# Side-chain swaps in an antibody Fv modelled against 2-iminobutanoate/2-iminopropanoate deaminase

The target was 2-iminobutanoate/2-iminopropanoate deaminase.

Target sequence (residues unprefixed): MRKVFIVERKSIQTTKAPAAIGPYSQAIVAGSFVFVSGQMGLKPDGEMAGSSVEEQAAQALKNLKAILEEAGSSLTNVVKTTVFLADMQDFAVVNATYAQSFPGEPPARSAVQVARLPKDAKVEIEAIAKLEV

Starting Fv (heavy chain H: and light chain L:, each numbered sequentially): VH: QVQLQQSGAELSKPGASVKMSCKASGYNAVVRPIHWIKQRPGQGLEWIGYILLLNNLTEYNQNFKDKATLTADKSSSTAYMELSSLTSEDSAVYYCARGRQGKLYWGQGTTLTVSS VL: DIQLTQSPSSLAVSAGDNVTMSCKSSQSLLNKNNLKNSLAWYQQKPGQSPKLLIYWASTRYSGVPDRFTGSGSGTDFTLTISRVQVEDLAIYYCHQYYNLFTFGGGTKLEIK

No binding was measured, and every structure and outcome described here was computed.

## 1. H:L57V + L:K32L + L:N34A

These swaps left predicted binding about where it was in the starting design, which remained the reference, or best design so far. In CDR-L1, L:Leu32 kept the lysine's packing and backbone hydrogen bond with Glu105, whereas L:Ala34 gave up a hydrogen bond to Thr76. In CDR-H2, H:Val57 lost only a faint contact with Ser32. New salt bridges, from H:Arg32 to Glu132 and H:Arg100 to Glu69, may have offset the losses.

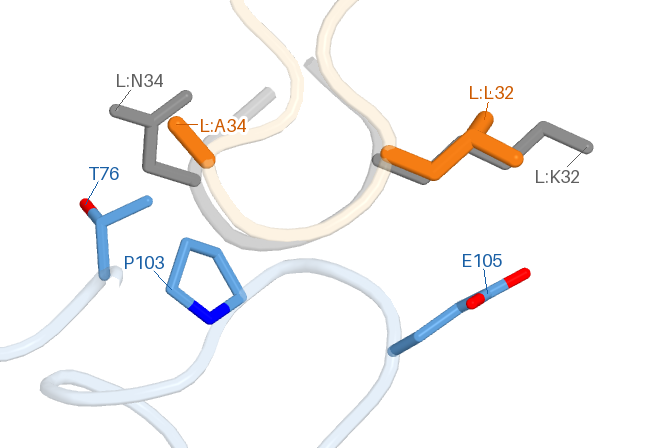
L:K32L and L:N34A beside Thr76, Pro103 and Glu105, with old side chains gray, new ones orange and target residues blue. Throughout, dashed lines are the polar contacts of just the one model drawn; only those that persist from model to model count as bonds in the text.

## 2. L:N33K

The L:N33K variant's predicted affinity increased, and it became the reference. The CDR-L1 asparagine had hydrogen-bonded to the backbone of Thr76. Lysine lost that bond but still packed against Thr76 and kept the main-chain bond to Gly104. Elsewhere, H:Arg100 gained a salt bridge to Glu132 and H:Val31 left Val29. Added positive charge may have suited the neighbourhood of Glu105, although the lysine formed no salt bridge itself.

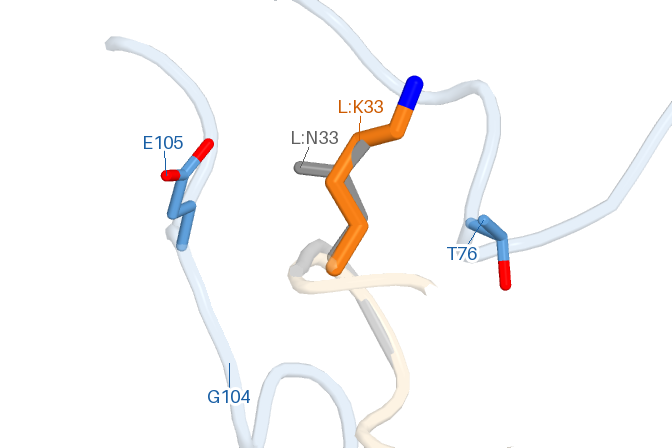
L:N33K with Thr76, Gly104 and Glu105.

## 3. H:N56W

The binder carrying H:N56W roughly matched the reference in predicted binding, and the swap was not retained. The CDR-H2 asparagine had no persistent contact with the target, and even tryptophan only grazed Lys3, suggesting a peripheral position.

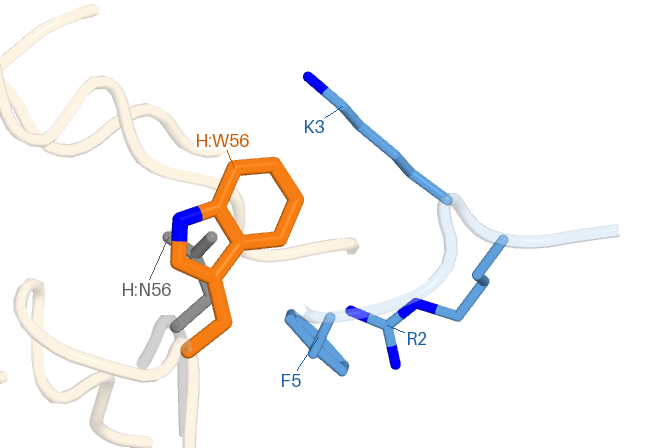
H:N56W with Arg2, Lys3 and Phe5.

## 4. H:V30I + L:K33N + L:Y61D

When introduced into the reference, these swaps impaired predicted binding. H:Ile30 in CDR-H1 lay against Lys10 as valine had, and CDR-L2 position L:61 made no lasting contact with either side chain. Restoring L:Asn33 removed the packing on Thr76, and the H:Arg100–Glu132 salt bridge disappeared, although H:Gln101 gained a backbone hydrogen bond to Glu132. The reversion was a plausible cause given variant 2, but the other swaps may have contributed.

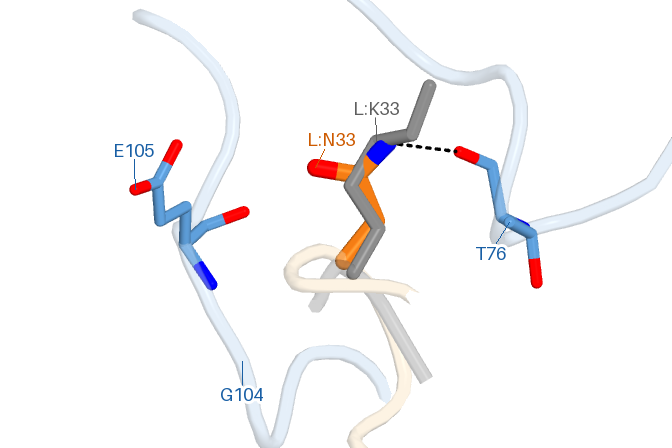
L:K33N with Thr76, Gly104 and Glu105.

## 5. H:R32I + H:Y50F + L:L35G

This variant's computed affinity appeared lower than the reference's. Isoleucine could not replace the hydrogen bond from H:Arg32 in CDR-H1 to the Glu69 backbone, and glycine removed the packing of L:Leu35 against Pro103 and Gly104. H:Phe50 preserved the tyrosine's contact with Val133. The pose shifted, bringing CDR-H2 onto Val7, Glu8 and Ser32 while CDR-H1 lost contacts with Lys10 and Glu70.

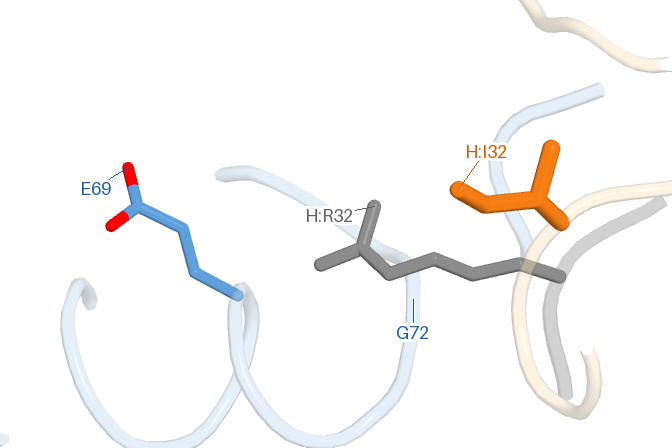
H:R32I with Glu69 and Gly72.

## 6. H:R32N + H:Q101L + L:N34Q

Together, these swaps greatly weakened predicted binding. H:Asn32 no longer reached the Glu69 backbone, and H:Leu101 in CDR-H3 packed against Glu132 without the glutamine's hydrogen bond. L:Gln34 traded a bond to Thr76 for one to the Ser101 backbone. H:Arg100 also exchanged its Glu132 salt bridge for a bond to the Glu69 backbone. Depriving Glu132 of polar partners may have been costly, though no swap was isolated.

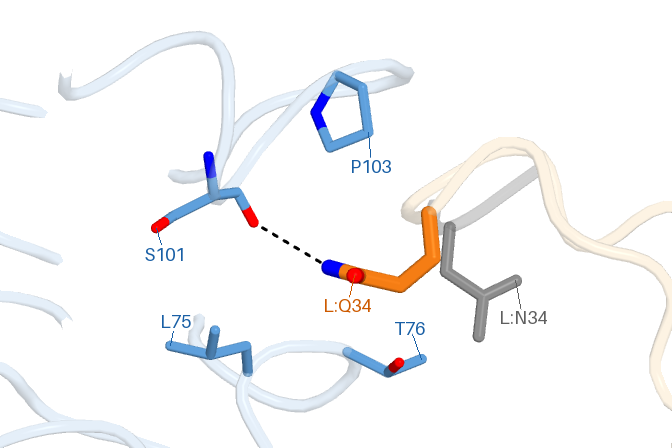
L:N34Q with Leu75, Thr76, Ser101 and Pro103.

## 7. H:P33L + H:L54R + L:L35F

The predicted affinity of this variant fell sharply. In the reference, H:Pro33 had rested on Val133, H:Leu54 on Glu8, Lys10 and Val29, and L:Leu35 on Pro103 and Gly104. All three nonpolar side chains changed at once, and no reliable pose emerged from which to apportion the loss.

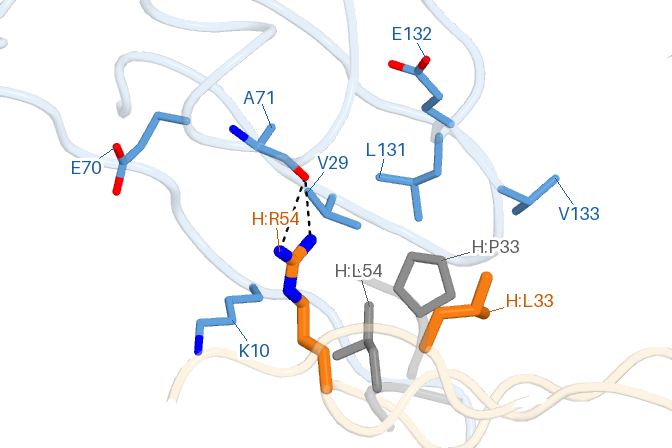
H:L54R and H:P33L with target residues including Lys10, Val29 and Val133.

## 8. H:Y50D

The binder carrying H:Y50D fell far short of the reference in predicted binding and could not be placed with confidence. The CDR-H2 tyrosine had packed against the C-terminal Val133. Aspartate offered a short, charged side chain in place of a broad ring, probably a poor partner for valine.

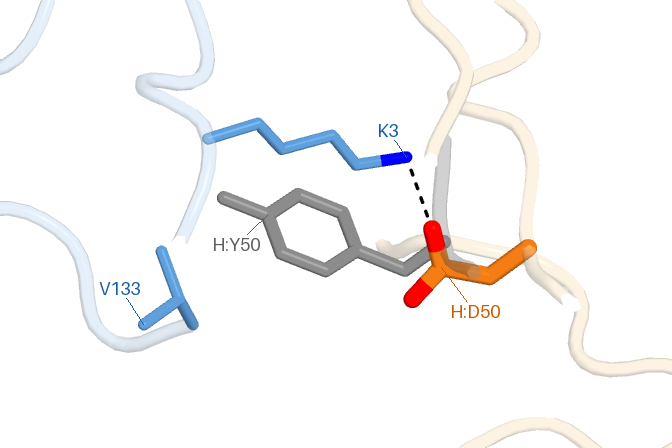
H:Y50D with Lys3 and Val133.

## 9. H:P33F + H:L53I + H:G99K

When introduced together, these swaps improved predicted binding, and all three passed into the new reference. Whereas proline had contacted only Val133, H:Phe33 in CDR-H1 spanned Leu131, Glu132 and Val133. In CDR-H3, H:Lys99 replaced a non-contacting glycine, forming a salt bridge with Glu132 and a hydrogen bond to the Val133 backbone. H:Ile53, like the leucine, stayed off the target.

Around them, H:His35 gained packing on Val133, H:Arg100 lost its Glu132 bridge, and H:Arg32 moved its backbone partner from Glu69 to Glu70. A ring and a positive charge plausibly complemented this nonpolar and acidic tail, but their contributions were not separated.

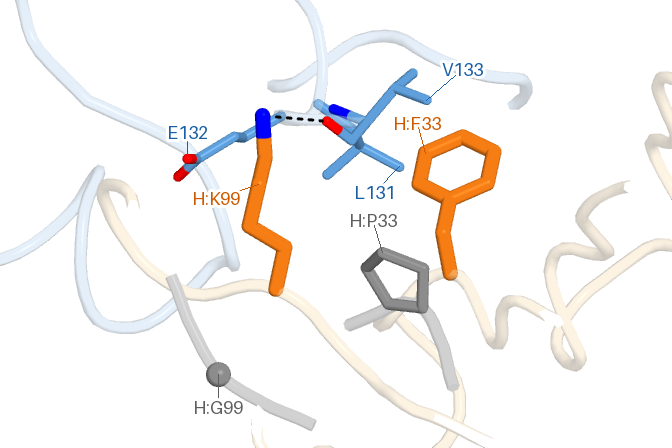
H:P33F and H:G99K with Leu131, Glu132 and Val133.

## 10. H:L52V

The H:L52V variant's computed affinity appeared lower than that of the new reference. The CDR-H2 leucine had packed against Leu131, which valine, one carbon shorter, apparently could not reach. H:Arg32 also lost contact with Gly72.

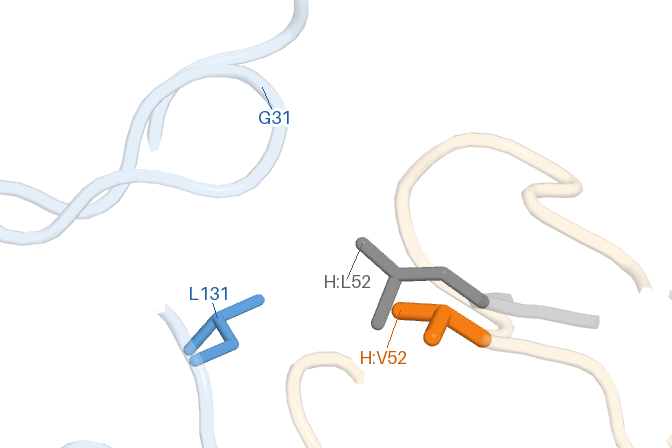
H:L52V with Gly31 and Leu131.

## 11. H:V30L + H:F33L + H:K99Y

The effect of these swaps was to weaken predicted binding. H:Leu30 lost the valine's contact with Lys10, and H:Leu33 reached only Val133. H:Tyr99 packed against Glu132 and Val133 but made neither the salt bridge nor the hydrogen bond. H:His35 also left Val133. The result was consistent with the tail favoring a ring at H:33 and a charge at H:99, though neither was tested alone.

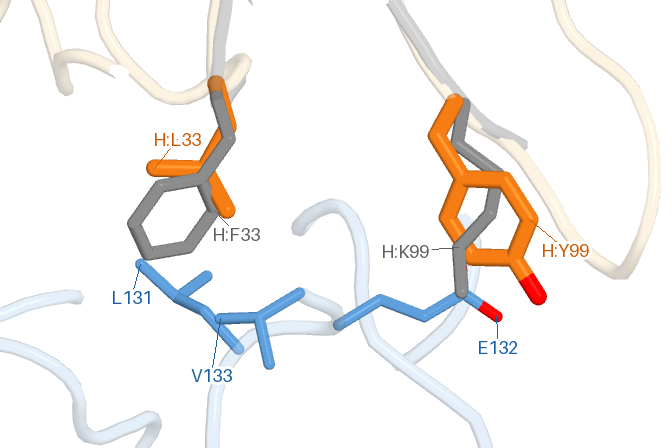
H:F33L and H:K99Y with Leu131, Glu132 and Val133.

## 12. H:L54A

The H:L54A variant's predicted affinity decreased. In the reference, this CDR-H2 leucine lay against Glu8, whereas alanine made no sustained contact. With no other contacts changed, the lost packing was the likeliest explanation.

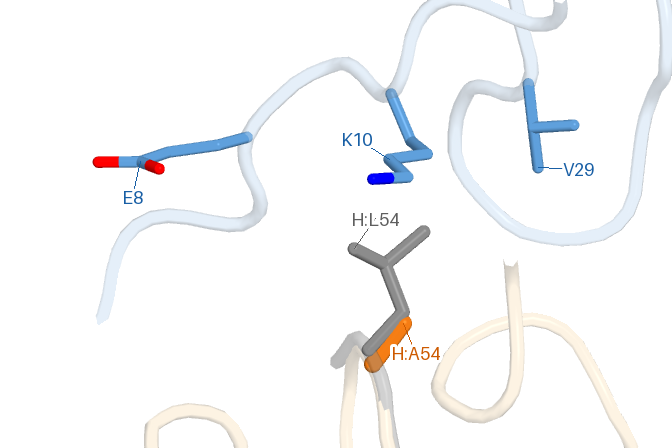
H:L54A with Glu8, Lys10 and Val29.

## 13. L:L35G

The binder carrying L:L35G underperformed the reference in predicted binding, even though H:Leu54 regained contact with Val29. Glycine left Pro103 and Gly104 without their packing partner and may also have loosened CDR-L1. This isolated one swap from variant 5 and showed that it was unfavorable by itself here.

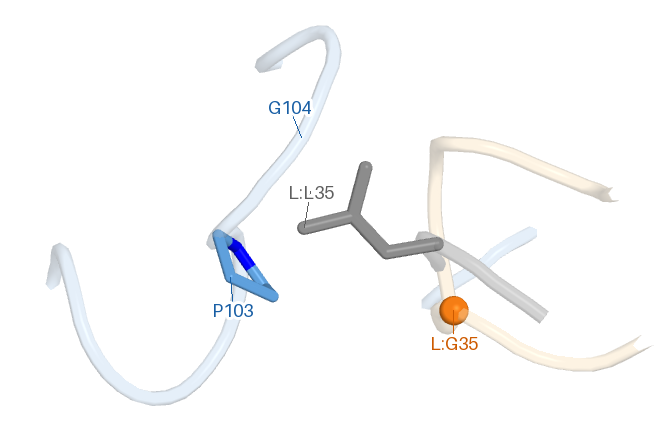
L:L35G with Pro103 and Gly104.

## 14. H:F33W + H:Y50N + H:L54W

In combination, these swaps impaired predicted binding. H:Trp54 spread across Glu8, Arg9, Lys10 and Gly31 and hydrogen-bonded to the Gly31 backbone, while H:Asn55 lost its own bond there. At the tail, H:Trp33 retained only Val133, H:Asn50 scarcely reached that residue, and the H:Lys99–Glu132 salt bridge broke. The losses at the C-terminus may have outweighed the wider contact near Glu8.

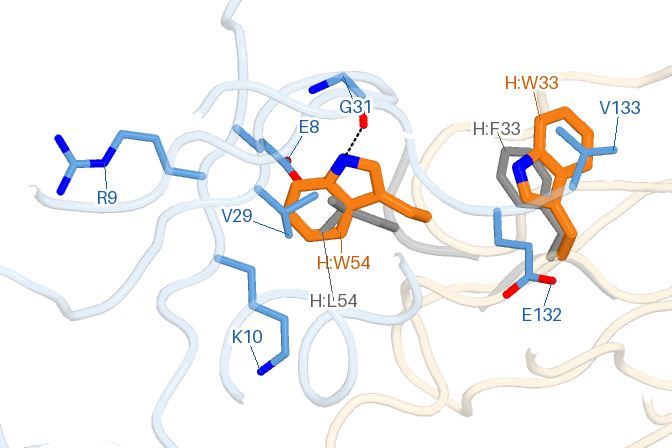
H:L54W and H:F33W with target residues including Glu8, Lys10, Gly31, Glu132 and Val133.

## 15. H:N55H

The H:N55H variant's modelled affinity appeared lower than the reference's. Histidine kept the CDR-H2 asparagine's hydrogen bond to the Gly31 backbone, added one to the Glu8 backbone, and packed against Val7, Glu8 and Gly31. However, H:Leu54 lost Glu8 and H:Arg32 lost Gly72. The ring may have displaced more useful packing, but the contacts did not clearly explain the decline.

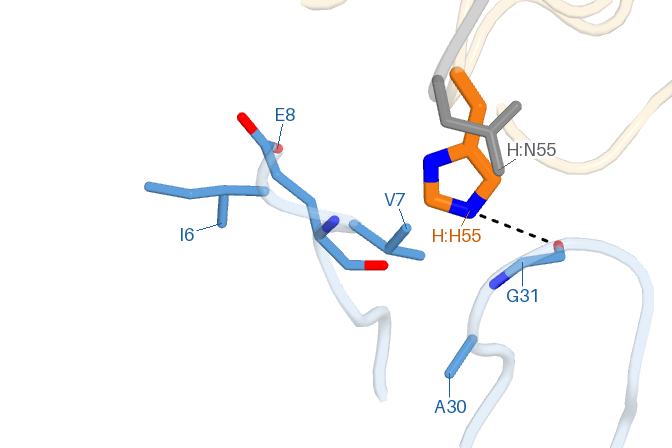
H:N55H with Ile6, Val7, Glu8, Ala30 and Gly31.

## 16. H:L54K

H:L54K greatly weakened predicted binding and left no trustworthy pose. Although leucine had packed against the acidic Glu8, the basic Arg9 and Lys10 and nonpolar Val29 lay nearby. A positive charge may have been unwelcome there, an inference compatible with the arginine in variant 7 and the smaller loss with alanine.

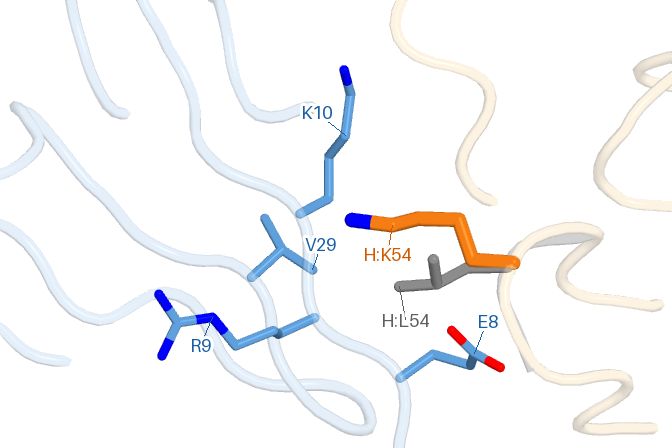
H:L54K, laid onto the reference pose, with Glu8, Arg9, Lys10 and Val29.

## The final design and the target's preferences

The best design was variant 9, carrying L:N33K + H:P33F + H:L53I + H:G99K. It was predicted to bind far better than the starting Fv, with a confidently modelled interface.

Final sequence: VH: QVQLQQSGAELSKPGASVKMSCKASGYNAVVRFIHWIKQRPGQGLEWIGYILILNNLTEYNQNFKDKATLTADKSSSTAYMELSSLTSEDSAVYYCARKRQGKLYWGQGTTLTVSS VL: DIQLTQSPSSLAVSAGDNVTMSCKSSQSLLNKKNLKNSLAWYQQKPGQSPKLLIYWASTRYSGVPDRFTGSGSGTDFTLTISRVQVEDLAIYYCHQYYNLFTFGGGTKLEIK

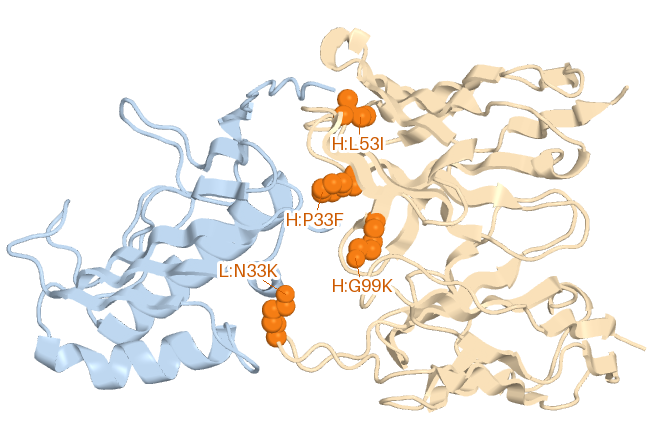
The whole final complex, with the target pale blue, the binder pale orange and side chains that differ from the start as orange spheres.

The predictions favored enclosing the Leu131–Val133 tail with nonpolar and aromatic side chains, namely H:Phe33, H:Tyr50 and H:Leu52, together with a positive charge at H:99 for Glu132. Along the helix bearing Glu69 and Glu70, they favored hydrogen-bond donors at H:Asn28, H:Arg32 and H:Gln101, although none was varied alone. Near Glu8 and Gly31, leucine at H:54 and asparagine at H:55 were preferred, with H:Val30 and H:Val31 resting on Lys10. In CDR-L1, the models favored lysine at L:33 against Thr76 and leucine at L:35 against Pro103 and Gly104.

The predictions argued most strongly against aspartate at H:50 and positive charge at H:54. They also disfavored shortening the leucines at H:52, H:54 and L:35, and enlarging H:55 to histidine, despite the additional contacts it made.